Sequence variants of a nanobody designed against an S-adenosylmethionine decarboxylase proenzyme

The starting design was a 125-residue nanobody, modelled with its three binding loops, CDR1 to CDR3, against a patch of helices and adjoining loops on the S-adenosylmethionine decarboxylase proenzyme of Candidatus Curtissbacteria. All structures, and the effect of every replacement, were computed rather than measured. Residues are numbered sequentially along each chain, not by an antibody scheme.

Target sequence: MQTKRYHIICDLKNCNEKIKDKQAIREFLEGFVKMLNMTILEGPIIAEGLPENPGLSAVVIIDYSDISVHSFTKYDEALIDIFSCKEFNKELALDYCLKFFGVDKENSRIKEIWWG

Starting nanobody sequence: AVQLQASGGGFVQPGGSLRLSCAASGFVDEWVATGWFRQAPGKEREFVSAIVSPLGITYYADSVKGRFTISRDNSKNTVYLQMNSLRAEDTATYYCAAAGGALGDGKVPENYGYWGQGTQVTVSS

Modelled complex:
């Protein structure tokens, strides 16, 4: 039996001010993991970007791989990456990202990568 | 023990409105989603609407979109379904359900682990 891989990348434009707030980024990742009924094994780990490229970068290790978010606060953009060997509801995942960061769907792109 | 109590059904004329309530008791802090389903005699249970924690993301069946509104009052552990512009085809027993963990396809009844007793909605001239 081949192990399946579910990888979704969400690009968001015109994000709200939560992309600048470390506590909001923590809440985003923790709420996301709970919504997917997964378990945090480590993190979230949150880092600030250098002054030339301001933003927040965060990752959480979950029982089925990881979720990361990178905000680009100069452009009000965020990149969210969900990688899991457990299937998850991709529409709900996108809707969660959109609602949390206040992004209209037309200001988003999603790419799905499947293998296994 | 976790219990869901659906209420607010009744008889209403076409074009009328009803508000259903789904009150939760017991352990409720870990619920991810609350959904409404309905079943008419001789038919399979069908999805109506769902609201998903923590952000209150809502979903609706195409047949009710624009007419029904799902909402949640966390202070009362209660989910509401406001049903406007009711039609004869909305006649059914309405059930509320909750999922305490990962919600696969939230339109599938089998993905909900907790179910309330039904409340009857009858729309007739």
């Amino acid at each position: 039996m081949q192990t399946k891989r579910y990888h979704i990348i969400c690009d968001l434009k015109n994000c709200n001010e939560k992309i600048k707030d470390k506590q909001a980024i923590r809440e985003f990742l923790e709420g996301f993991v709970k919504m997917l009924n997964m378990t945090i094994l480590e993190g979230p780990i949150i880092a600030e970007g250098l002054p030339e490229n301001p933003g927040l970068s965060a990752v959480v290790i979950i029982d089925y791989s990881d979720i990361s978010v990178h905000s680009f606060t100069k452009y009000d953009e965020a990149l969210i990456d969900i990688f899991s060997c457990k299937e998850f509801n991709k529409e709900l995942a996108l809707d969660y990202c959109l609602k949390f960061f206040g992004v209209d769907k037309e200001n988003s792109r999603i790419k799905e990568i499947w293998w296994g | 023990a976790v219990q869901l109590q659906a209420s607010g059904g009744g008889f209403v004329q076409p074009g009328g409105s009803l508000r259903l309530s789904c009150a939760a008791s017991g352990f409720v802090d870990e619920w991810v989603a609350t959904g409404w389903f309905r079943q008419a005699p001789g038919k399979e249970r069908e999805f109506v609407s769902a609201i998903v924690s923590p952000l209150g993301i809502t979903y609706y069946a195409d047949s009710v979109k624009g007419r029904f509104t799902i909402s949640r009052d966390n202070s009362k552990n209660t989910v509401y379904l406001q049903m406007n512009s009711l039609r004869a085809e909305d006649t059914a027993t309405y059930y509320c359900a909750a999922a305490g963990g990962a919600l696969g396809d939230g339109k599938v009844p089998e993905n909900y682990g907790y179910w309330g007793q039904g409340t009857q909605v009858t729309v007739s001239s």

CDR2 supplied most of the side-chain contact. Its V52 rested on target M35 and L92, P54 on target Y96, and I57 on target L92, D95 and Y96. Binder L55 lay against target Y96, K99 and F100, and the backbones of L55 and G56 hydrogen-bonded to that lysine. Binder Y59 met target L92 and D95 and hydrogen-bonded to the latter. In CDR1, the D29 backbone bonded to target K34, and V32 touched target M35. In CDR3, A102 sat against target N37, and the G104 backbone bonded to target N89. Each variant was made from the best design so far and compared with it.

The I57Y variant looked, in prediction, like a far worse binder than the starting design. The isoleucine had fitted against target L92, D95 and Y96, whereas the tyrosine variant could not be placed reliably. A long, rigid aromatic side chain was probably too large for this space on the helix, and I57 was kept.

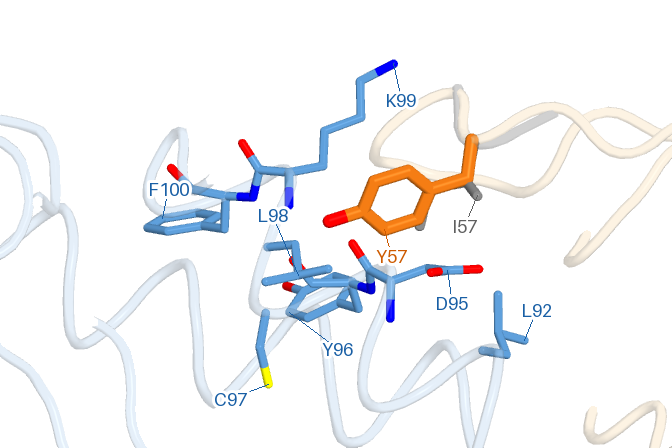
I57Y laid onto the earlier design's pose near target L92, D95, Y96 and K99, with the old side chain in gray, the new one in orange and target residues in blue. The close-ups each come from a single predicted structure, whose polar contacts are dashed; only those that persist from model to model count as bonds in the text.

For L103Y, the predicted binding verdict was neutral. This CDR3 leucine had only grazed target M35 and N89, while the tyrosine settled against target N37 and K86. Fuller contact with these polar loop residues apparently brought no net benefit, and the replacement was not carried forward.

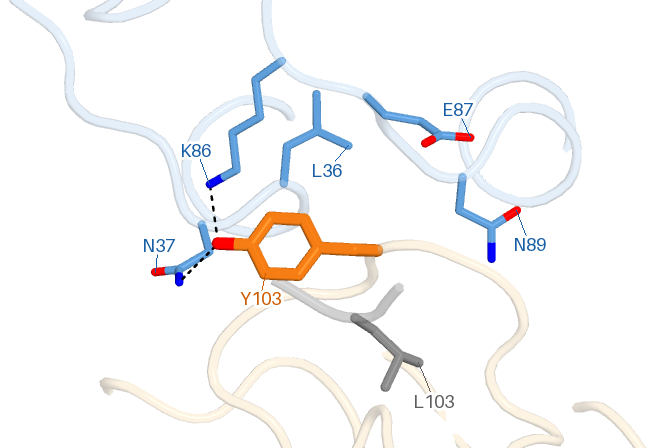
L103Y with target L36, N37, K86, E87 and N89.

It seemed that A102T+G104H left the predicted affinity lower. Binder A102 had touched target N37 and the G104 backbone had bonded to target N89, but the variant gave no dependable arrangement to compare. Either larger side chain might have crowded CDR3, or the loop might have needed the flexibility of glycine. The effects could not be separated, and neither replacement was kept.

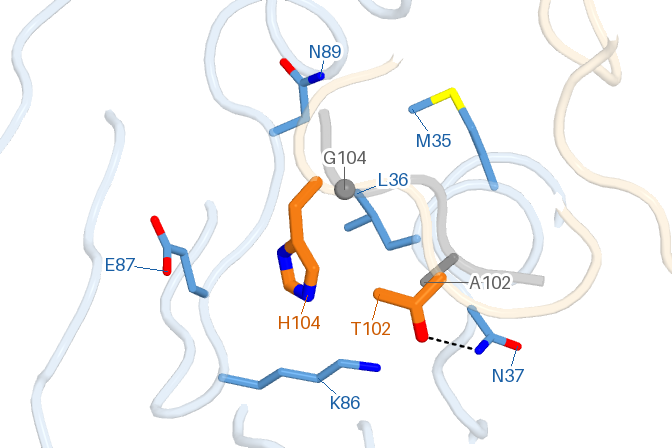
A102T+G104H with target M35, N37, K86 and N89 among the residues drawn.

The computed change in binding for I57R was a large decrease. The isoleucine's fit against target L92, D95 and Y96 gave way to an uncertain placement of the nanobody. Taken with the tyrosine result, this suggested that the site suited an aliphatic side chain of moderate size better than a longer one with a polar end. Isoleucine again stayed.

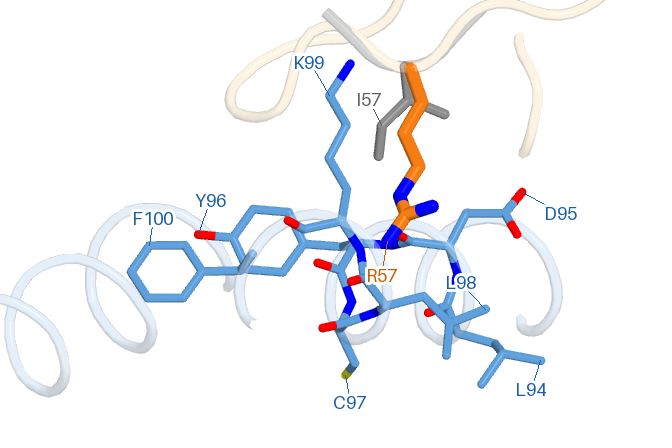
I57R laid onto the earlier design's pose, near target D95, Y96, K99 and F100.

The V52E+L103Q variant's engagement with the target was predicted to fade sharply. Binder V52 had lain on target M35 and L92, and L103 had brushed target M35 and N89; the new contacts could not be assigned. Placing a carboxylate against hydrophobic side chains was a plausible cost, although a contribution from the glutamine could not be excluded. Both replacements were dropped.

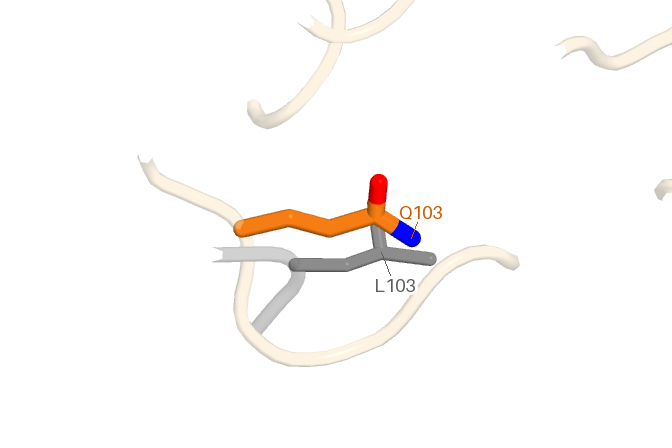
L103Q laid onto the earlier design's pose, with no target residue near enough to draw.

The G56R+Y59F variant looked like a far worse binder in the model than the best design so far. The G56 backbone had bonded to target K99, and Y59 had met target L92 and D95, but the variant's position was unresolved. Phenylalanine lacks the hydroxyl needed for the hydrogen bond to target D95, and arginine might have been repelled by target K99. Either could have been responsible, and both were discarded.

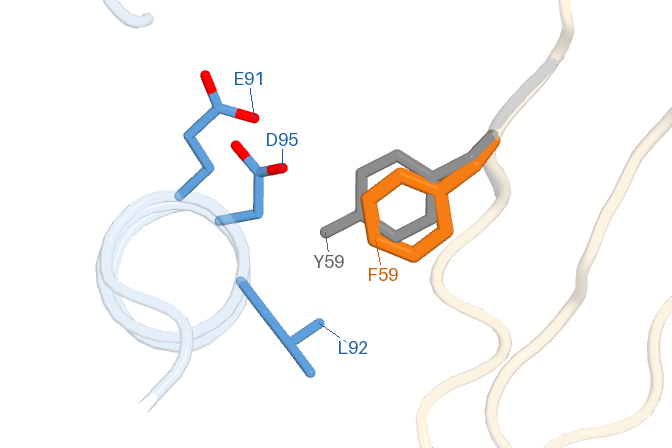
Y59F laid onto the earlier design's pose, near target E91, L92 and D95.

For V52L, the predicted binding verdict was strongly unfavorable. Leucine preserved the hydrophobic character of the valine that had met target M35 and L92, yet no trustworthy arrangement emerged. The position therefore appeared sensitive to size and shape, perhaps because only a short, beta-branched side chain fitted. Valine was retained.

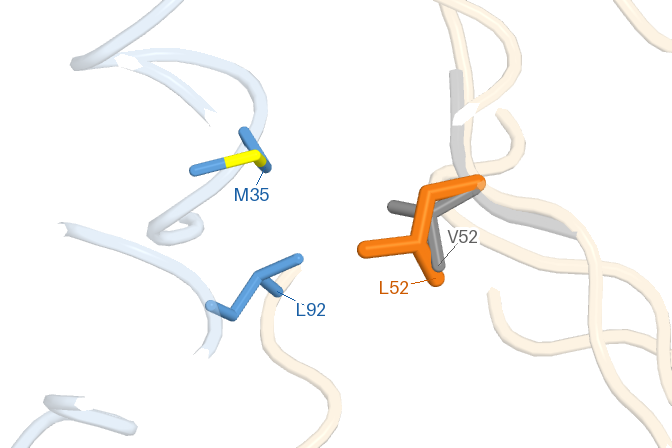
V52L laid onto the earlier design's pose, near target M35 and L92.

It seemed that L103D left the modelled affinity higher. The leucine had made only glancing contact with target M35 and N89, the aspartate made no consistent contact, and the backbone bond from binder G104 to target N89 disappeared. The contacts did not explain the gain. This variant became the best design so far.

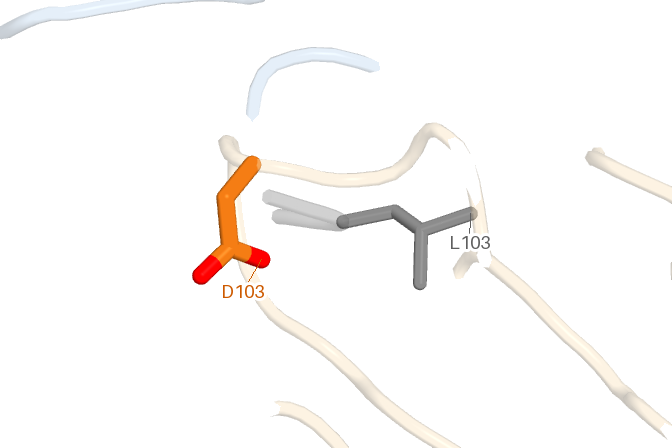
L103D, with no target residue close enough to be shown.

The computed change in binding for G101L was a decrease. This CDR3 glycine had just reached target M35 and N37, and with leucine the interface could not be read with confidence. The loop may have lacked room for the side chain, or relied on a backbone shape that glycine adopts easily. G101 was kept.

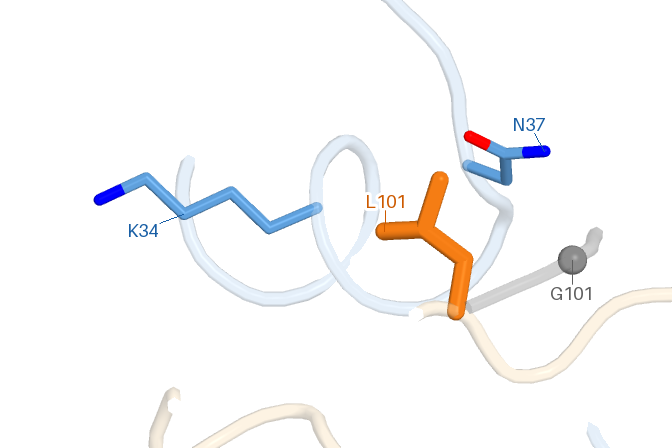
G101L with target K34 and N37.

The G56S variant's engagement with the target was expected to remain steady. Serine made a backbone hydrogen bond to target K99 just as glycine had, which suggested that this CDR2 position could accept a small side chain without disturbing the bond. The replacement was not adopted.

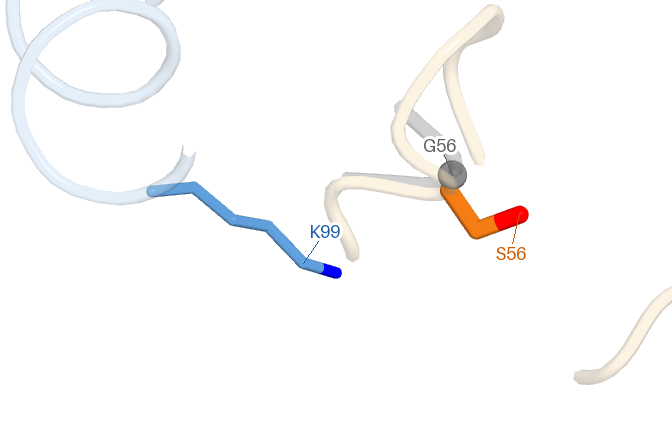
G56S with target K99.

The G106L variant looked, by computation, like a better binder than the best design so far. The CDR3 glycine had made no lasting contact, and the leucine only skimmed target N89. Nearby, however, binder D103 came to rest on target L36, and the G104 backbone regained its bond to target N89. The benefit was thus probably indirect, with leucine steadying the loop against the target. G106L was carried forward alongside L103D.

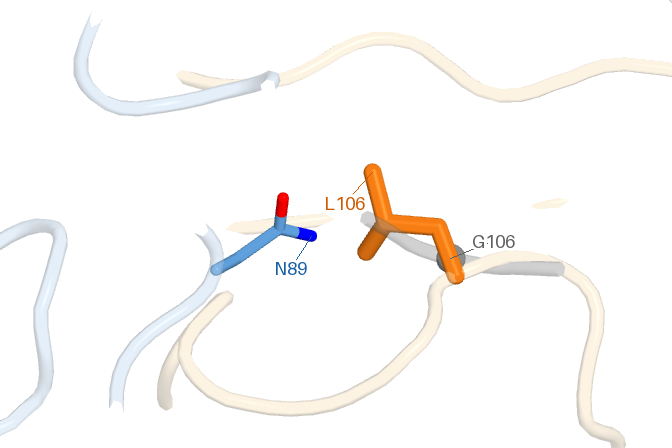
G106L with target N89.

For G56D+K107R, the predicted binding verdict was favorable. Binder D56 kept the backbone bond to target K99 and brought a negative charge near that lysine, although no salt bridge appeared there. In CDR3, K107 had lacked a regular partner, whereas R107 formed a salt bridge with target E91. Both changes plausibly complemented the target's charges, but neither was tested alone. The pair joined the best design so far.

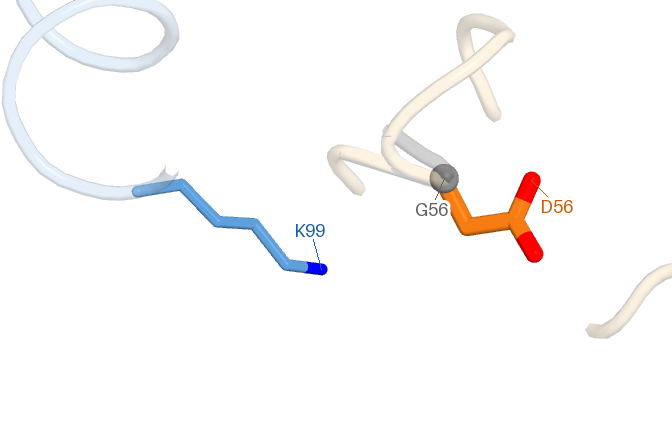
G56D with target K99.

It seemed that I57L left the predicted affinity about where it was. Leucine preserved the contacts with target L92, D95 and Y96 and also reached target K99, while binder P54 returned to target Y96. This fitted a preference for a medium-sized aliphatic residue, although the additional contacts brought no evident advantage. I57 remained.

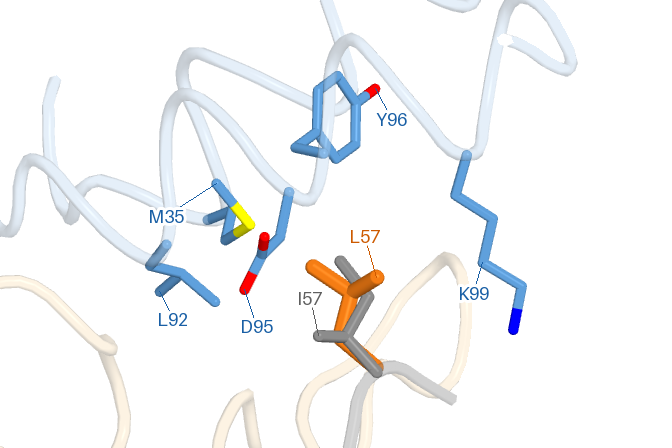
I57L with target M35, L92, D95, Y96 and K99.

The computed change in binding for L55G was a large decrease. Glycine retained the backbone bond to target K99 but lost the leucine's packing against target Y96, K99 and F100. Contacts gained by binder P54 with target G31 and Y96 did not compensate. Covering these aromatic rings and the lysine's hydrocarbon stem appeared to be a major contribution, and L55 was retained.

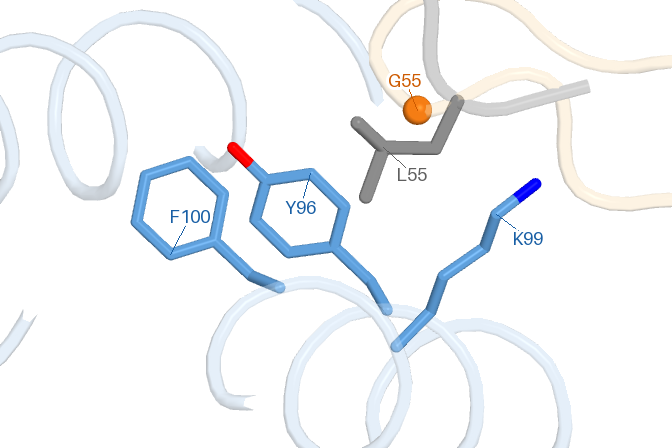
L55G with target Y96, K99 and F100.

The A102Y variant's engagement with the target was predicted to weaken. In the best design so far, A102 shared a backbone-to-backbone hydrogen bond with target M35. The tyrosine lost that bond and merely grazed target N37, and binder D103 left target L36, although binder P54 gained contact with target Y96. The bulky ring probably displaced this stretch of CDR3, and alanine was kept.

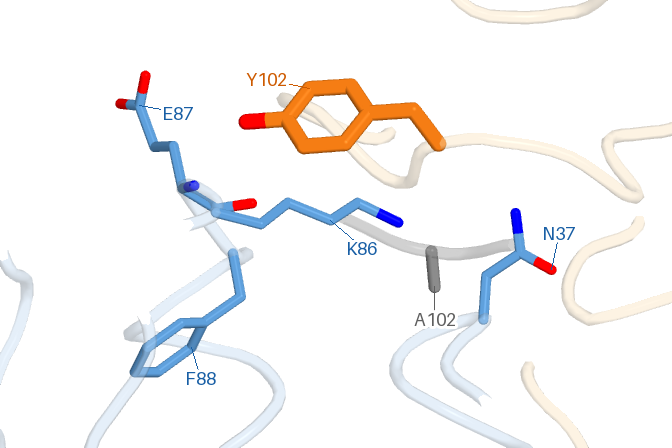
A102Y with the old binder laid onto the new pose, near target N37, K86, E87 and F88.

The best design overall carried G56D+L103D+G106L+K107R. It was predicted to bind far better than the starting design, with moderate confidence in the modelled interface. In this complex, binder D103 rested on target L36 and N37, formed a salt bridge with target K86 and shared a backbone hydrogen bond with target N89.

Final nanobody sequence: AVQLQASGGGFVQPGGSLRLSCAASGFVDEWVATGWFRQAPGKEREFVSAIVSPLDITYYADSVKGRFTISRDNSKNTVYLQMNSLRAEDTATYYCAAAGGADGDLRVPENYGYWGQGTQVTVSS

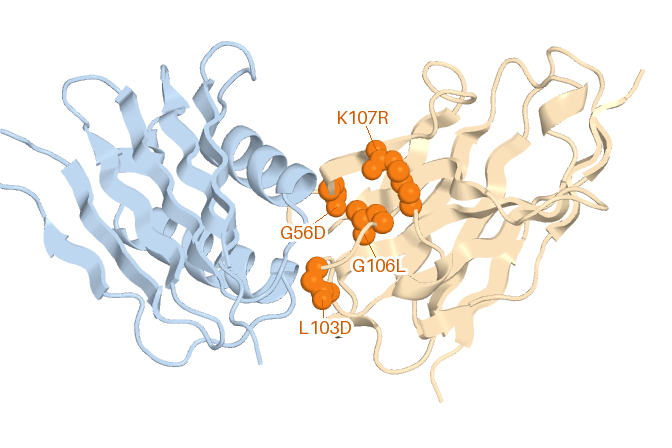
The whole final complex, with the target in pale blue, the binder in pale orange and the side chains that differ from the start as orange spheres.

The predictions favored a closely fitted hydrophobic CDR2 over target M35, L92, Y96 and F100. On the binder, that meant valine at 52, leucine at 55 and isoleucine or leucine at 57, with Y59 hydrogen-bonding to target D95 and the backbone at 55 and 56 bonding to target K99. In CDR3, they favored small residues at 101 and 102, aspartate at 103 facing target K86, and leucine at 106. Arginine at 107, facing target E91, was favored together with aspartate at 56. The changes to avoid were a larger side chain at 52, tyrosine or arginine at 57, loss of the side chain at 55, and added bulk at 101 or 102.